Biochemist: How does a small protein grip a surface where greasy side chains sit among charges, and exposed backbone is content to bond with water? That is the problem on this PqqD family protein from Parvimonas.

The target sequence: MNDIAFIKPQSFLSWQILEDRVIIKNEKDQSYFEFKDTGFEIIRMILCEEVNIRLIVDRISKIYNVDFNVLLSDVEEFLSNLIKDKLVYI

The starting minibinder, 65 residues long: MKKFRMKKFKSFNEEELELWIKLEKMQEILKILRKNGGPTAEEFKEIEKKYEELKKEFKKFFEIN

Backbone model:
């Protein structure tokens, strides 16, 4: 995965950021997604900021005090699933 | 740490959809006010408070065992 490219939300999304989760509606296919916990932190960054995978991994690793390389693998998998579900693009 | 989970679901029921529509309207109003300068600071805070209250209402539909 290109770790310096910005990860962007698709233009056809609408969302609500709640206290402890994010709900996303894909207006193109009418599907809905709920993000909690670490997924909430990641998706909130993508929706609210211009972030790349390095920045995401760096911030999450500091919150949970986890090794960067272990976390990178997990974050890459999560982002790949977001791409498969047509929520984000790079 | 919990795994990076997302839950996909098929639809909102009527009550959830009604709240979603209201939330989208409030979100758009706040976006416009932030961009253009809106009413007084007090009026802006009142609109923000209503939006946050509505989000709490909506969140209740996702709090299940």

Structural biologist: It has to repay the cost of displacing that water, using an N-terminal loop and two helices. All the structures and outcomes here are computed predictions, untested by experiment.

Biochemist: The first round swaps a binder residue, Lys2Arg. How would you describe its impact on binding?

Structural biologist: Negligible, the prediction suggests. Lys2 forms a salt bridge with target Asp37, while arginine finds no lasting partner, so that bridge seems dispensable. The starting design remains the running best.

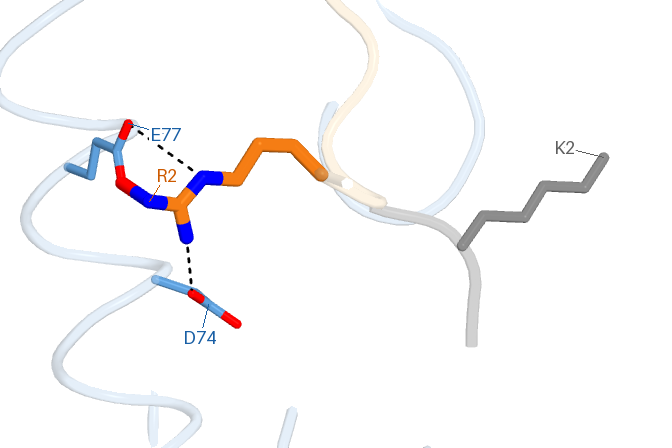
Lys2Arg near target Asp74 and Glu77, with the old binder laid onto the new pose, the old side chain gray, the new one orange and target residues blue. Each close-up shows one of several predicted models, with close polar atoms joined by dashes; only those that persist from model to model count as bonds in the text.

Biochemist: After Met6Asn, does binding go down?

Structural biologist: No, it is predicted to go up. Methionine lies against target Phe33 and Phe35; asparagine keeps only Phe35. Binder Phe12 and Phe62 gain contacts with target Lys25 and Tyr32 respectively, while binder Phe9 leaves Phe33. The loop may settle better around a small polar residue. This becomes the running best.

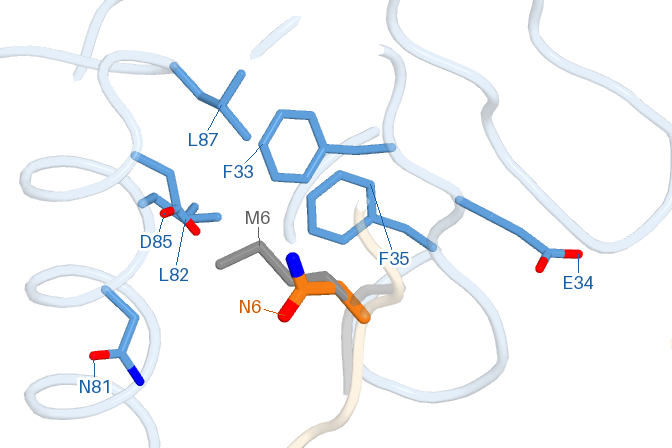
Met6Asn with target Phe33, Phe35 and Asn81.

Biochemist: Would Lys3Tyr + Phe4Leu + Ser11Leu improve on the running best?

Structural biologist: No, it is a predicted setback. Tyr3 gains target Asp74, and Leu11 meets target Gln30 as serine does. But Phe4 nestles among target Thr38, Ile42, Val75 and Phe78, whereas leucine reaches only Lys36. Vacating that hydrophobic pocket is the likeliest cost, though the swaps aren't separated.

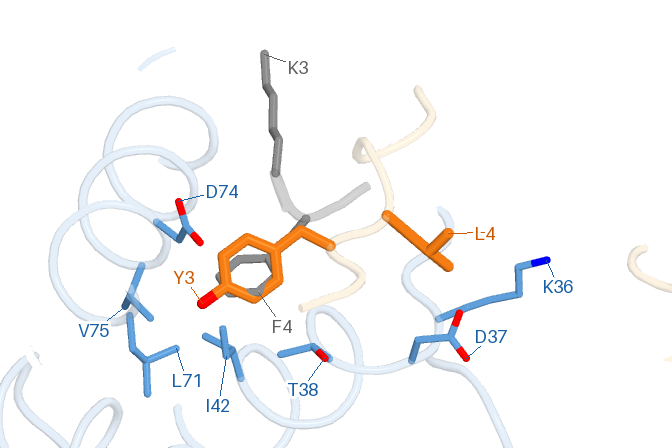
Phe4Leu and Lys3Tyr with target Lys36, Thr38, Ile42 and Asp74.

Biochemist: What is the impact of Phe12Met + Phe62Leu + Glu63Asp?

Structural biologist: Positive, by prediction. Met12 keeps target Tyr32 but releases Ile23 and Lys25. Leu62 keeps target Ile23 but releases Arg21, Tyr32 and Glu34. Asp63 forms a salt bridge with target Arg21 that glutamate lacks, and binder Trp20 now reaches Tyr32. Less crowding and better charge pairing could both contribute. All three carry forward.

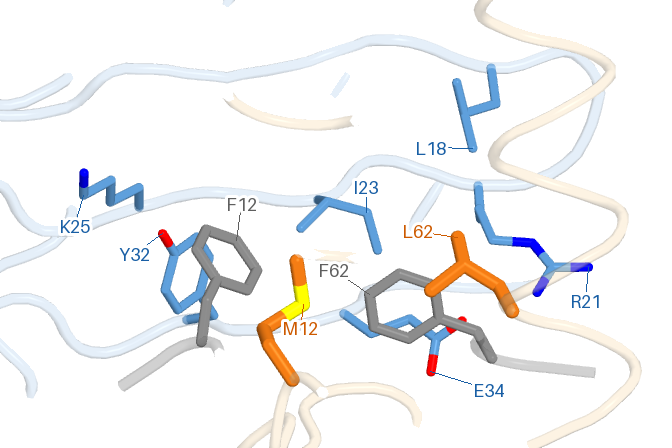
Phe62Leu and Phe12Met with target Arg21, Ile23 and Tyr32.

Biochemist: Does binding drop with Trp20Tyr?

Structural biologist: Yes, sharply, in the prediction. On the first helix, tryptophan's broad ring covers target Ser14, Trp15, Gln16, Ile23, Lys25 and Tyr32. With tyrosine the binder cannot be placed reliably, so there are no new contacts to explain the fall. Trp20 stays.

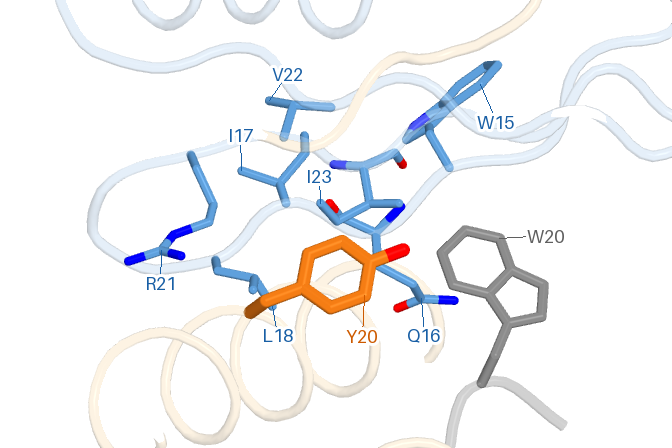
Trp20Tyr laid onto the earlier design's pose, near target Trp15, Gln16 and Ile23.

Biochemist: Would Lys7Gly + Ser11Glu + Asn65Ser be a step up?

Structural biologist: Yes, a predicted improvement. Lys7 lies against target Phe33 and Phe35 and pairs with Asp85; glycine only grazes the strand. Positions 11 and 65 have no stable contacts before or after. Binder Asn6 gains a hydrogen bond to target Asn81, and binder Phe9 reaches target Ser31. Perhaps glycine lets the loop reseat, but the credit is shared. This is the new running best.

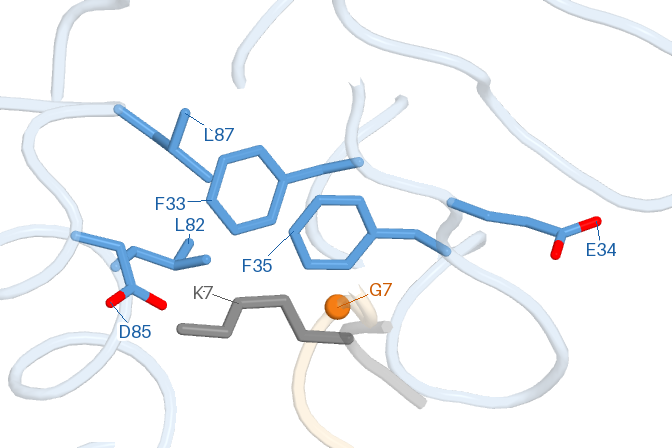
Lys7Gly with target Phe33, Phe35 and Asp85.

Biochemist: How does Trp20Tyr affect binding on this background?

Structural biologist: Negligibly, according to the prediction. Tyrosine loses target Trp15 but keeps Gln16, Ile23, Lys25 and Tyr32. Binder Glu24 trades its hydrogen bond to target Ser14 for a salt bridge with target Lys25. The reseated loop may make a smaller ring tolerable, though that is inference. We keep tryptophan.

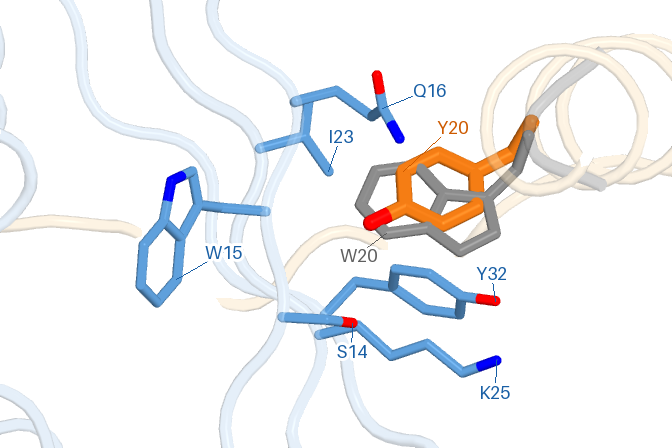
Trp20Tyr with target Trp15, Gln16, Ile23 and Tyr32.

Biochemist: After Lys8Met + Lys10Leu + Leu23Arg, is binding weaker?

Structural biologist: Yes, it is predicted to be far weaker, with no trustworthy arrangement of the complex. In the running best, Lys8 and Lys10 pair their backbones with target Glu34 and Tyr32, and Leu23 rests on target Gln16. Greasier side chains might unsettle the pairing, or arginine might crowd Gln16; we can't tell which.

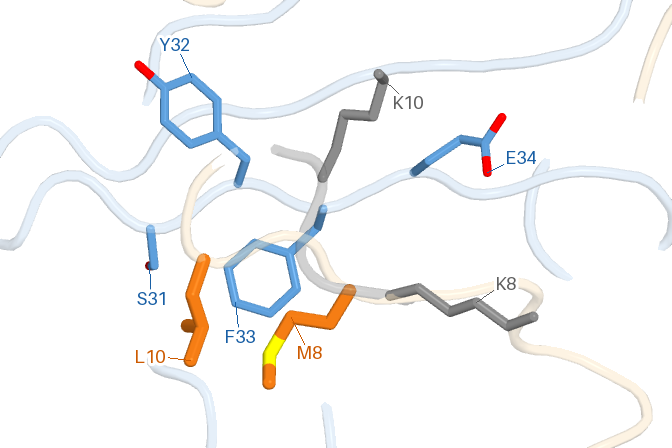
Lys8Met and Lys10Leu with target Tyr32, Phe33 and Glu34.

Biochemist: Would Phe9Lys + Lys10Arg + Trp20Tyr beat the running best?

Structural biologist: No, it is modelled as a lateral change. Lys9 keeps target Phe33 but loses Ser31. Arg10 preserves the backbone bond to target Tyr32 and adds a salt bridge with Glu34. Tyr20 gives up target Trp15 and hydrogen-bonds to Ser14. The new polar contacts may merely offset lost packing.

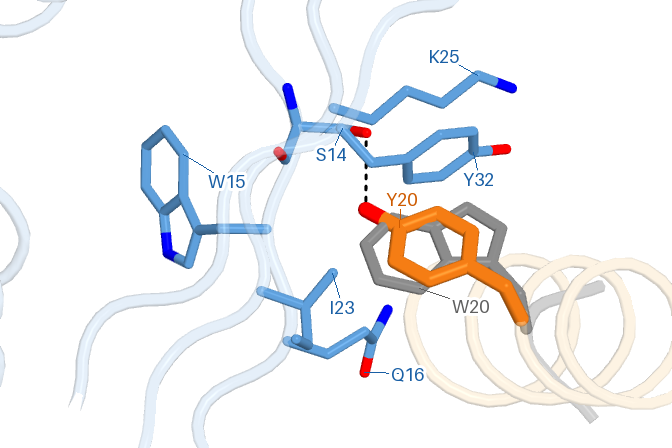
Trp20Tyr with target Ser14, Trp15 and Tyr32.

Biochemist: What effect do you expect from Lys3Glu + Lys8Glu + Leu23Ala?

Structural biologist: Very little, by prediction. Position 3 loses a glancing contact with target Asp74, and Ala23 still meets target Gln16. Glu8 keeps the backbone bond to target Glu34 despite the charge reversal, which makes sense for a bond that uses no side-chain atoms. Nothing carries forward.

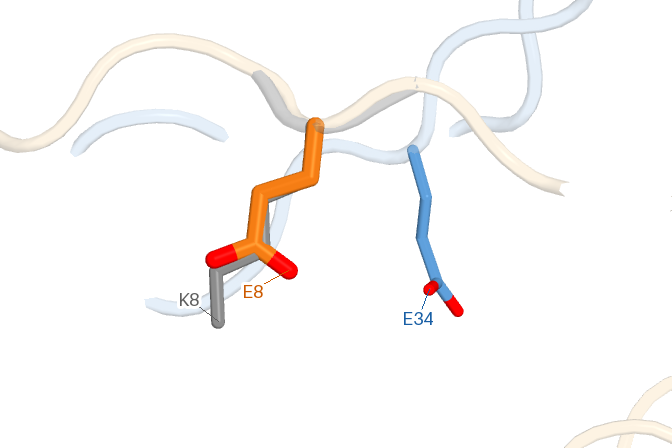
Lys8Glu beside target Glu34.

Biochemist: Does binding fall with Arg5Phe + Met12Lys + Lys55Asn?

Structural biologist: Yes, the predicted fall is steep, and the binder's placement becomes uncertain. Arg5 normally pairs with target Asp37, and Met12 leans on target Tyr32. Lys55, on the second helix, hydrogen-bonds to the backbone of target Ile17 and lies along Leu18. Phenylalanine cannot form the bridge, lysine brings charge to a hydrophobic contact, and asparagine may be too short. Any could be responsible.

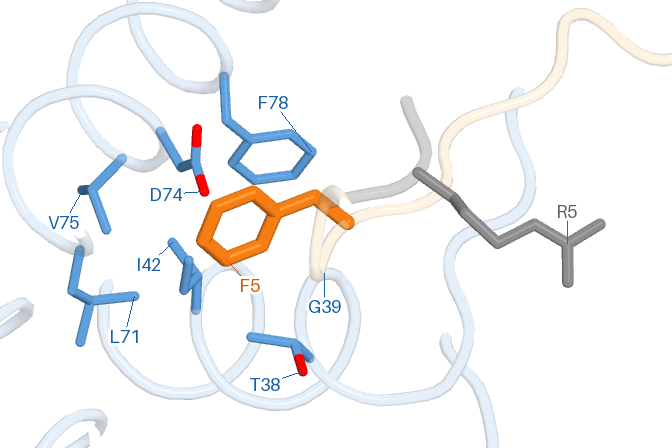
Arg5Phe near target Thr38, Ile42 and Phe78.

Biochemist: Would Lys25Ile give us a better binder?

Structural biologist: No, the prediction is level. Neither side chain at this position on the binder's first helix engages the target, so the added hydrophobicity presumably has nothing to bury against. The running best stands.

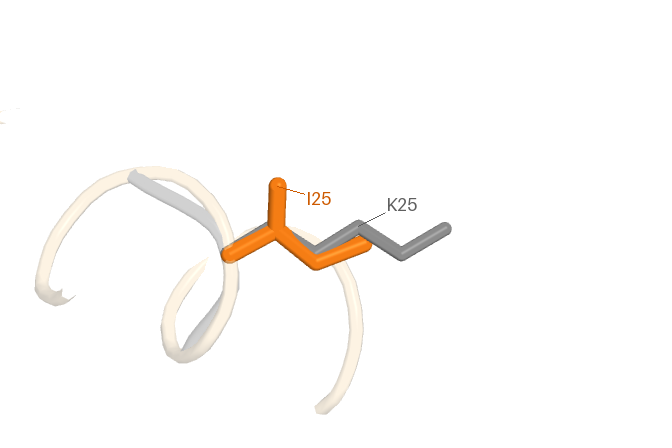
Lys25Ile, with no target residue close enough to be drawn.

Biochemist: How would you rate Asn6Thr?

Structural biologist: Neutral, as computed. Threonine still sits against target Asn81 but lacks asparagine's hydrogen bond to it. A compact polar side chain seems sufficient without that particular bond. Asn6 stays.

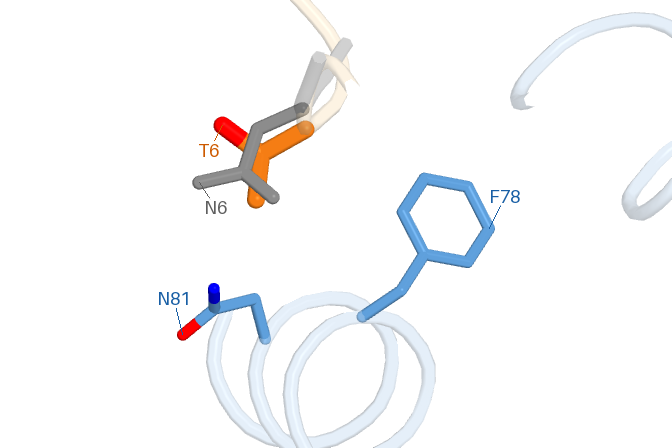
Asn6Thr with target Phe78 and Asn81.

Biochemist: After Asp63His, does binding go down?

Structural biologist: Yes, a long way, the prediction says. Aspartate pairs with target Arg21, while histidine, mostly uncharged, holds nothing. The distant loop shifts too: binder Asn6 leaves target Asn81, and binder Phe4 loses target Leu71. This lone swap suggests that the salt bridge helps secure the whole arrangement, so Asp63 stays.

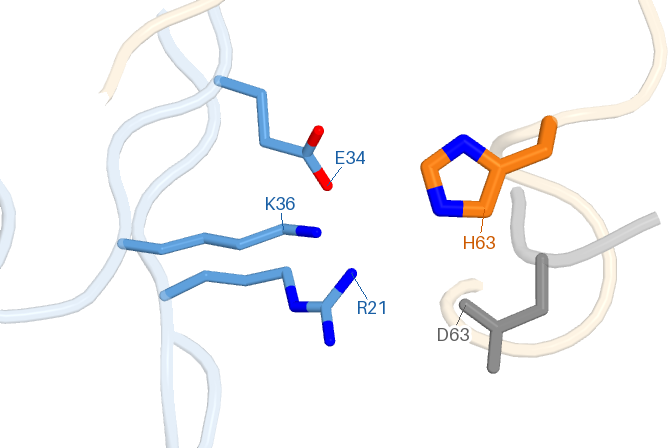
Asp63His near target Arg21, Glu34 and Lys36, with the old binder laid onto the new pose.

Biochemist: Would Tyr51Phe + Phe58Gln + Lys59Arg improve matters?

Structural biologist: No, it is a large predicted setback, with no dependable binding geometry. Tyr51 hydrogen-bonds to target Gln16 through a hydroxyl that phenylalanine lacks. Phe58 covers target Leu18 and Ile23, a greasy patch ill suited to glutamine. Lys59 pairs with target Asp20, as arginine could, though target Arg21 is uncomfortably close. The blame can't be divided.

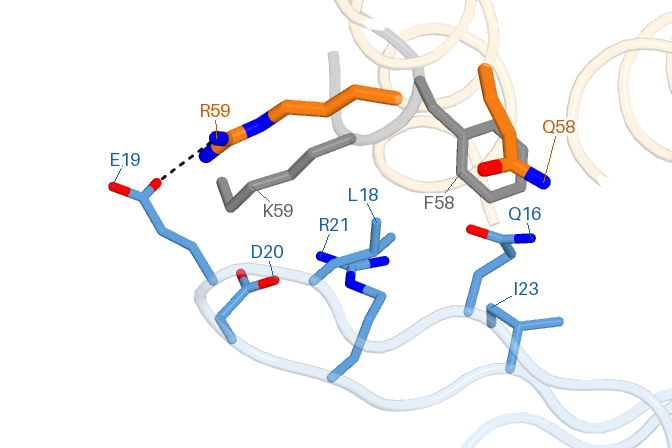
Lys59Arg and Phe58Gln with target Leu18, Asp20, Arg21 and Ile23.

Biochemist: What is the impact of Trp20Phe?

Structural biologist: Predicted to be negligible. Like tyrosine on this background, phenylalanine loses target Trp15 and retains Gln16, Ile23, Lys25 and Tyr32. An aromatic face appears to be enough here, without a hydrogen-bonding group. The running best keeps Trp20.

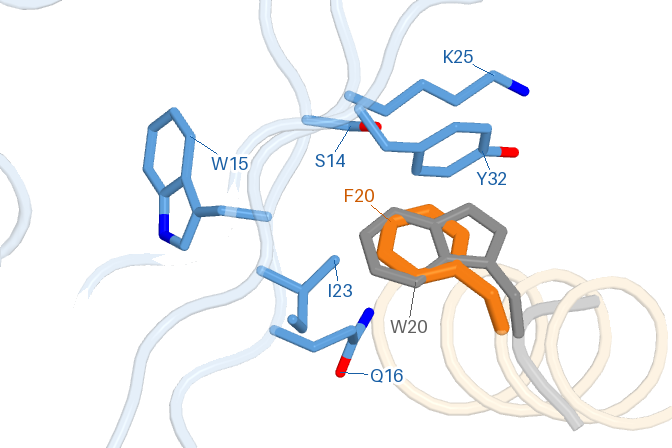
Trp20Phe with target Trp15, Gln16, Ile23 and Tyr32.

Biochemist: Does Asn6Lys + Leu17Tyr + Gln27Asn weaken binding?

Structural biologist: Yes, greatly, in the model. Lys6 abandons target Asn81 and just brushes Phe35. Tyr17 only skims target Lys25 and Tyr32, where leucine sits firmly against Tyr32. Gln27 hydrogen-bonds to target Gln16 and the Trp15 backbone; asparagine, one carbon shorter, makes neither bond. Reach and fit probably matter, but no swap is isolated.

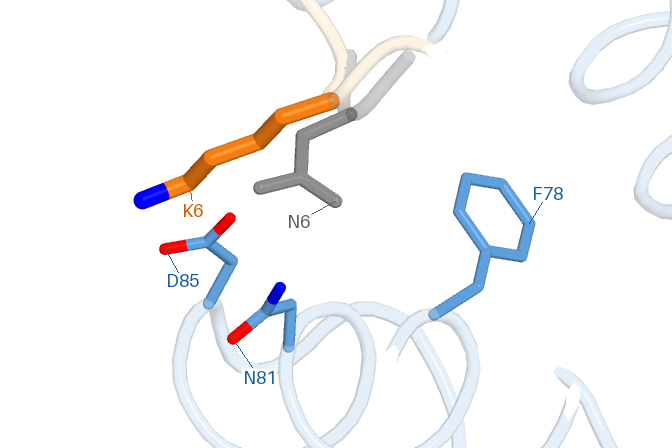
Asn6Lys near target Phe78, Asn81 and Asp85.

Biochemist: Would we gain by adopting Lys3Arg + Lys8Thr + Phe58Asn?

Structural biologist: No, the predicted loss is large, and no convincing complex emerges. Lys3 only grazes target Asp74, and Lys8 binds target Glu34 through its backbone; both positions have tolerated glutamate. That points toward losing Phe58 from target Leu18 and Ile23. Both variants with an amide there fare badly, although each has other swaps.

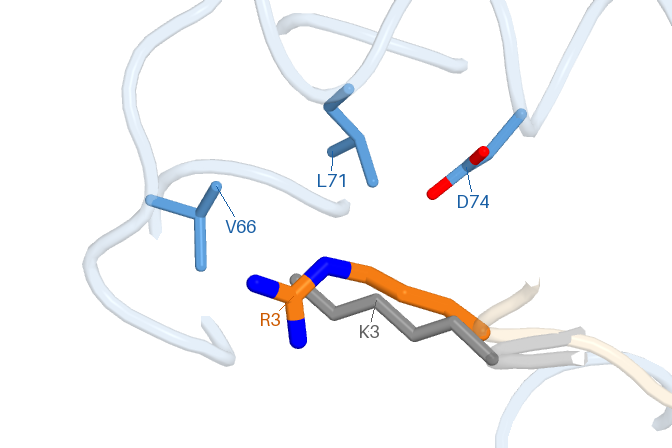
Lys3Arg near target Val66, Leu71 and Asp74.

Biochemist: How would you describe the effect of Lys8Arg?

Structural biologist: Negligible, going by the prediction. Arginine preserves the backbone bond to target Glu34 and brings its positive charge near target Lys36, apparently at little cost. Again the backbone seems to do the work, and Lys8 stays.

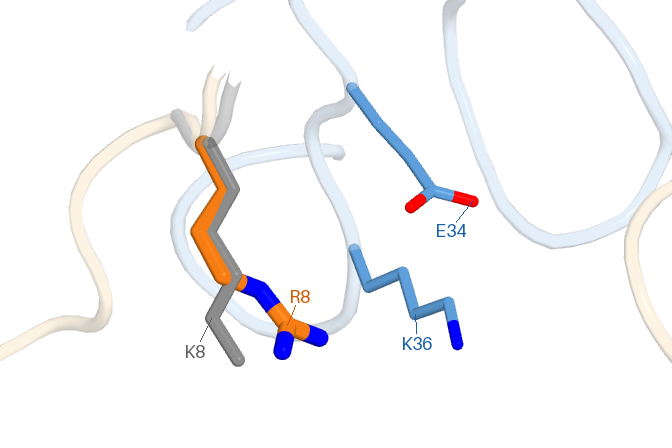
Lys8Arg with target Glu34 and Lys36.

Biochemist: Which design comes out best overall?

Structural biologist: The one carrying Met6Asn + Lys7Gly + Ser11Glu + Phe12Met + Phe62Leu + Glu63Asp + Asn65Ser. It is predicted to bind far better than the start, with a confidently modelled interface.

Its sequence: MKKFRNGKFKEMNEEELELWIKLEKMQEILKILRKNGGPTAEEFKEIEKKYEELKKEFKKFLDIS

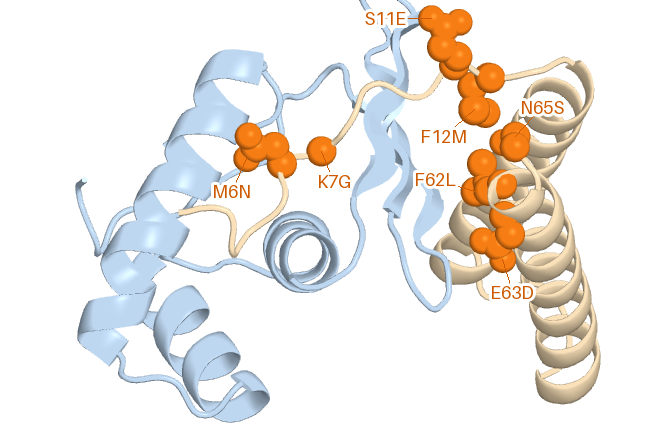
The whole final complex, with the target pale blue, the binder pale orange and side chains that differ from the start shown as orange spheres.

Biochemist: So what does this target want from a binder?

Structural biologist: In the binder's loop, the predictions favor Phe4 filling the pocket between the target's helices, Arg5 facing target Asp37, and a compact polar residue at 6, followed by glycine. The backbone at 8 and 10 should pair with target Glu34 and Tyr32.

On the binder's helices, they favor an aromatic at 20 over target Ile23 and Tyr32, with tryptophan the safest across backgrounds, and Phe58 over target Leu18 and Ile23. Medium-sized hydrophobic residues suit binder positions 12, 17 and 62. Gln27, Tyr51 and Lys55 supply hydrogen bonds to the target strand from Trp15 to Ile17, while Lys59 and Asp63 pair with target Asp20 and Arg21.

The clearest thing to avoid is losing the Asp63 salt bridge. The predictions also discourage shrinking Phe4, making position 58 polar, or shortening Gln27 and Lys55, though those warnings rest on combined swaps.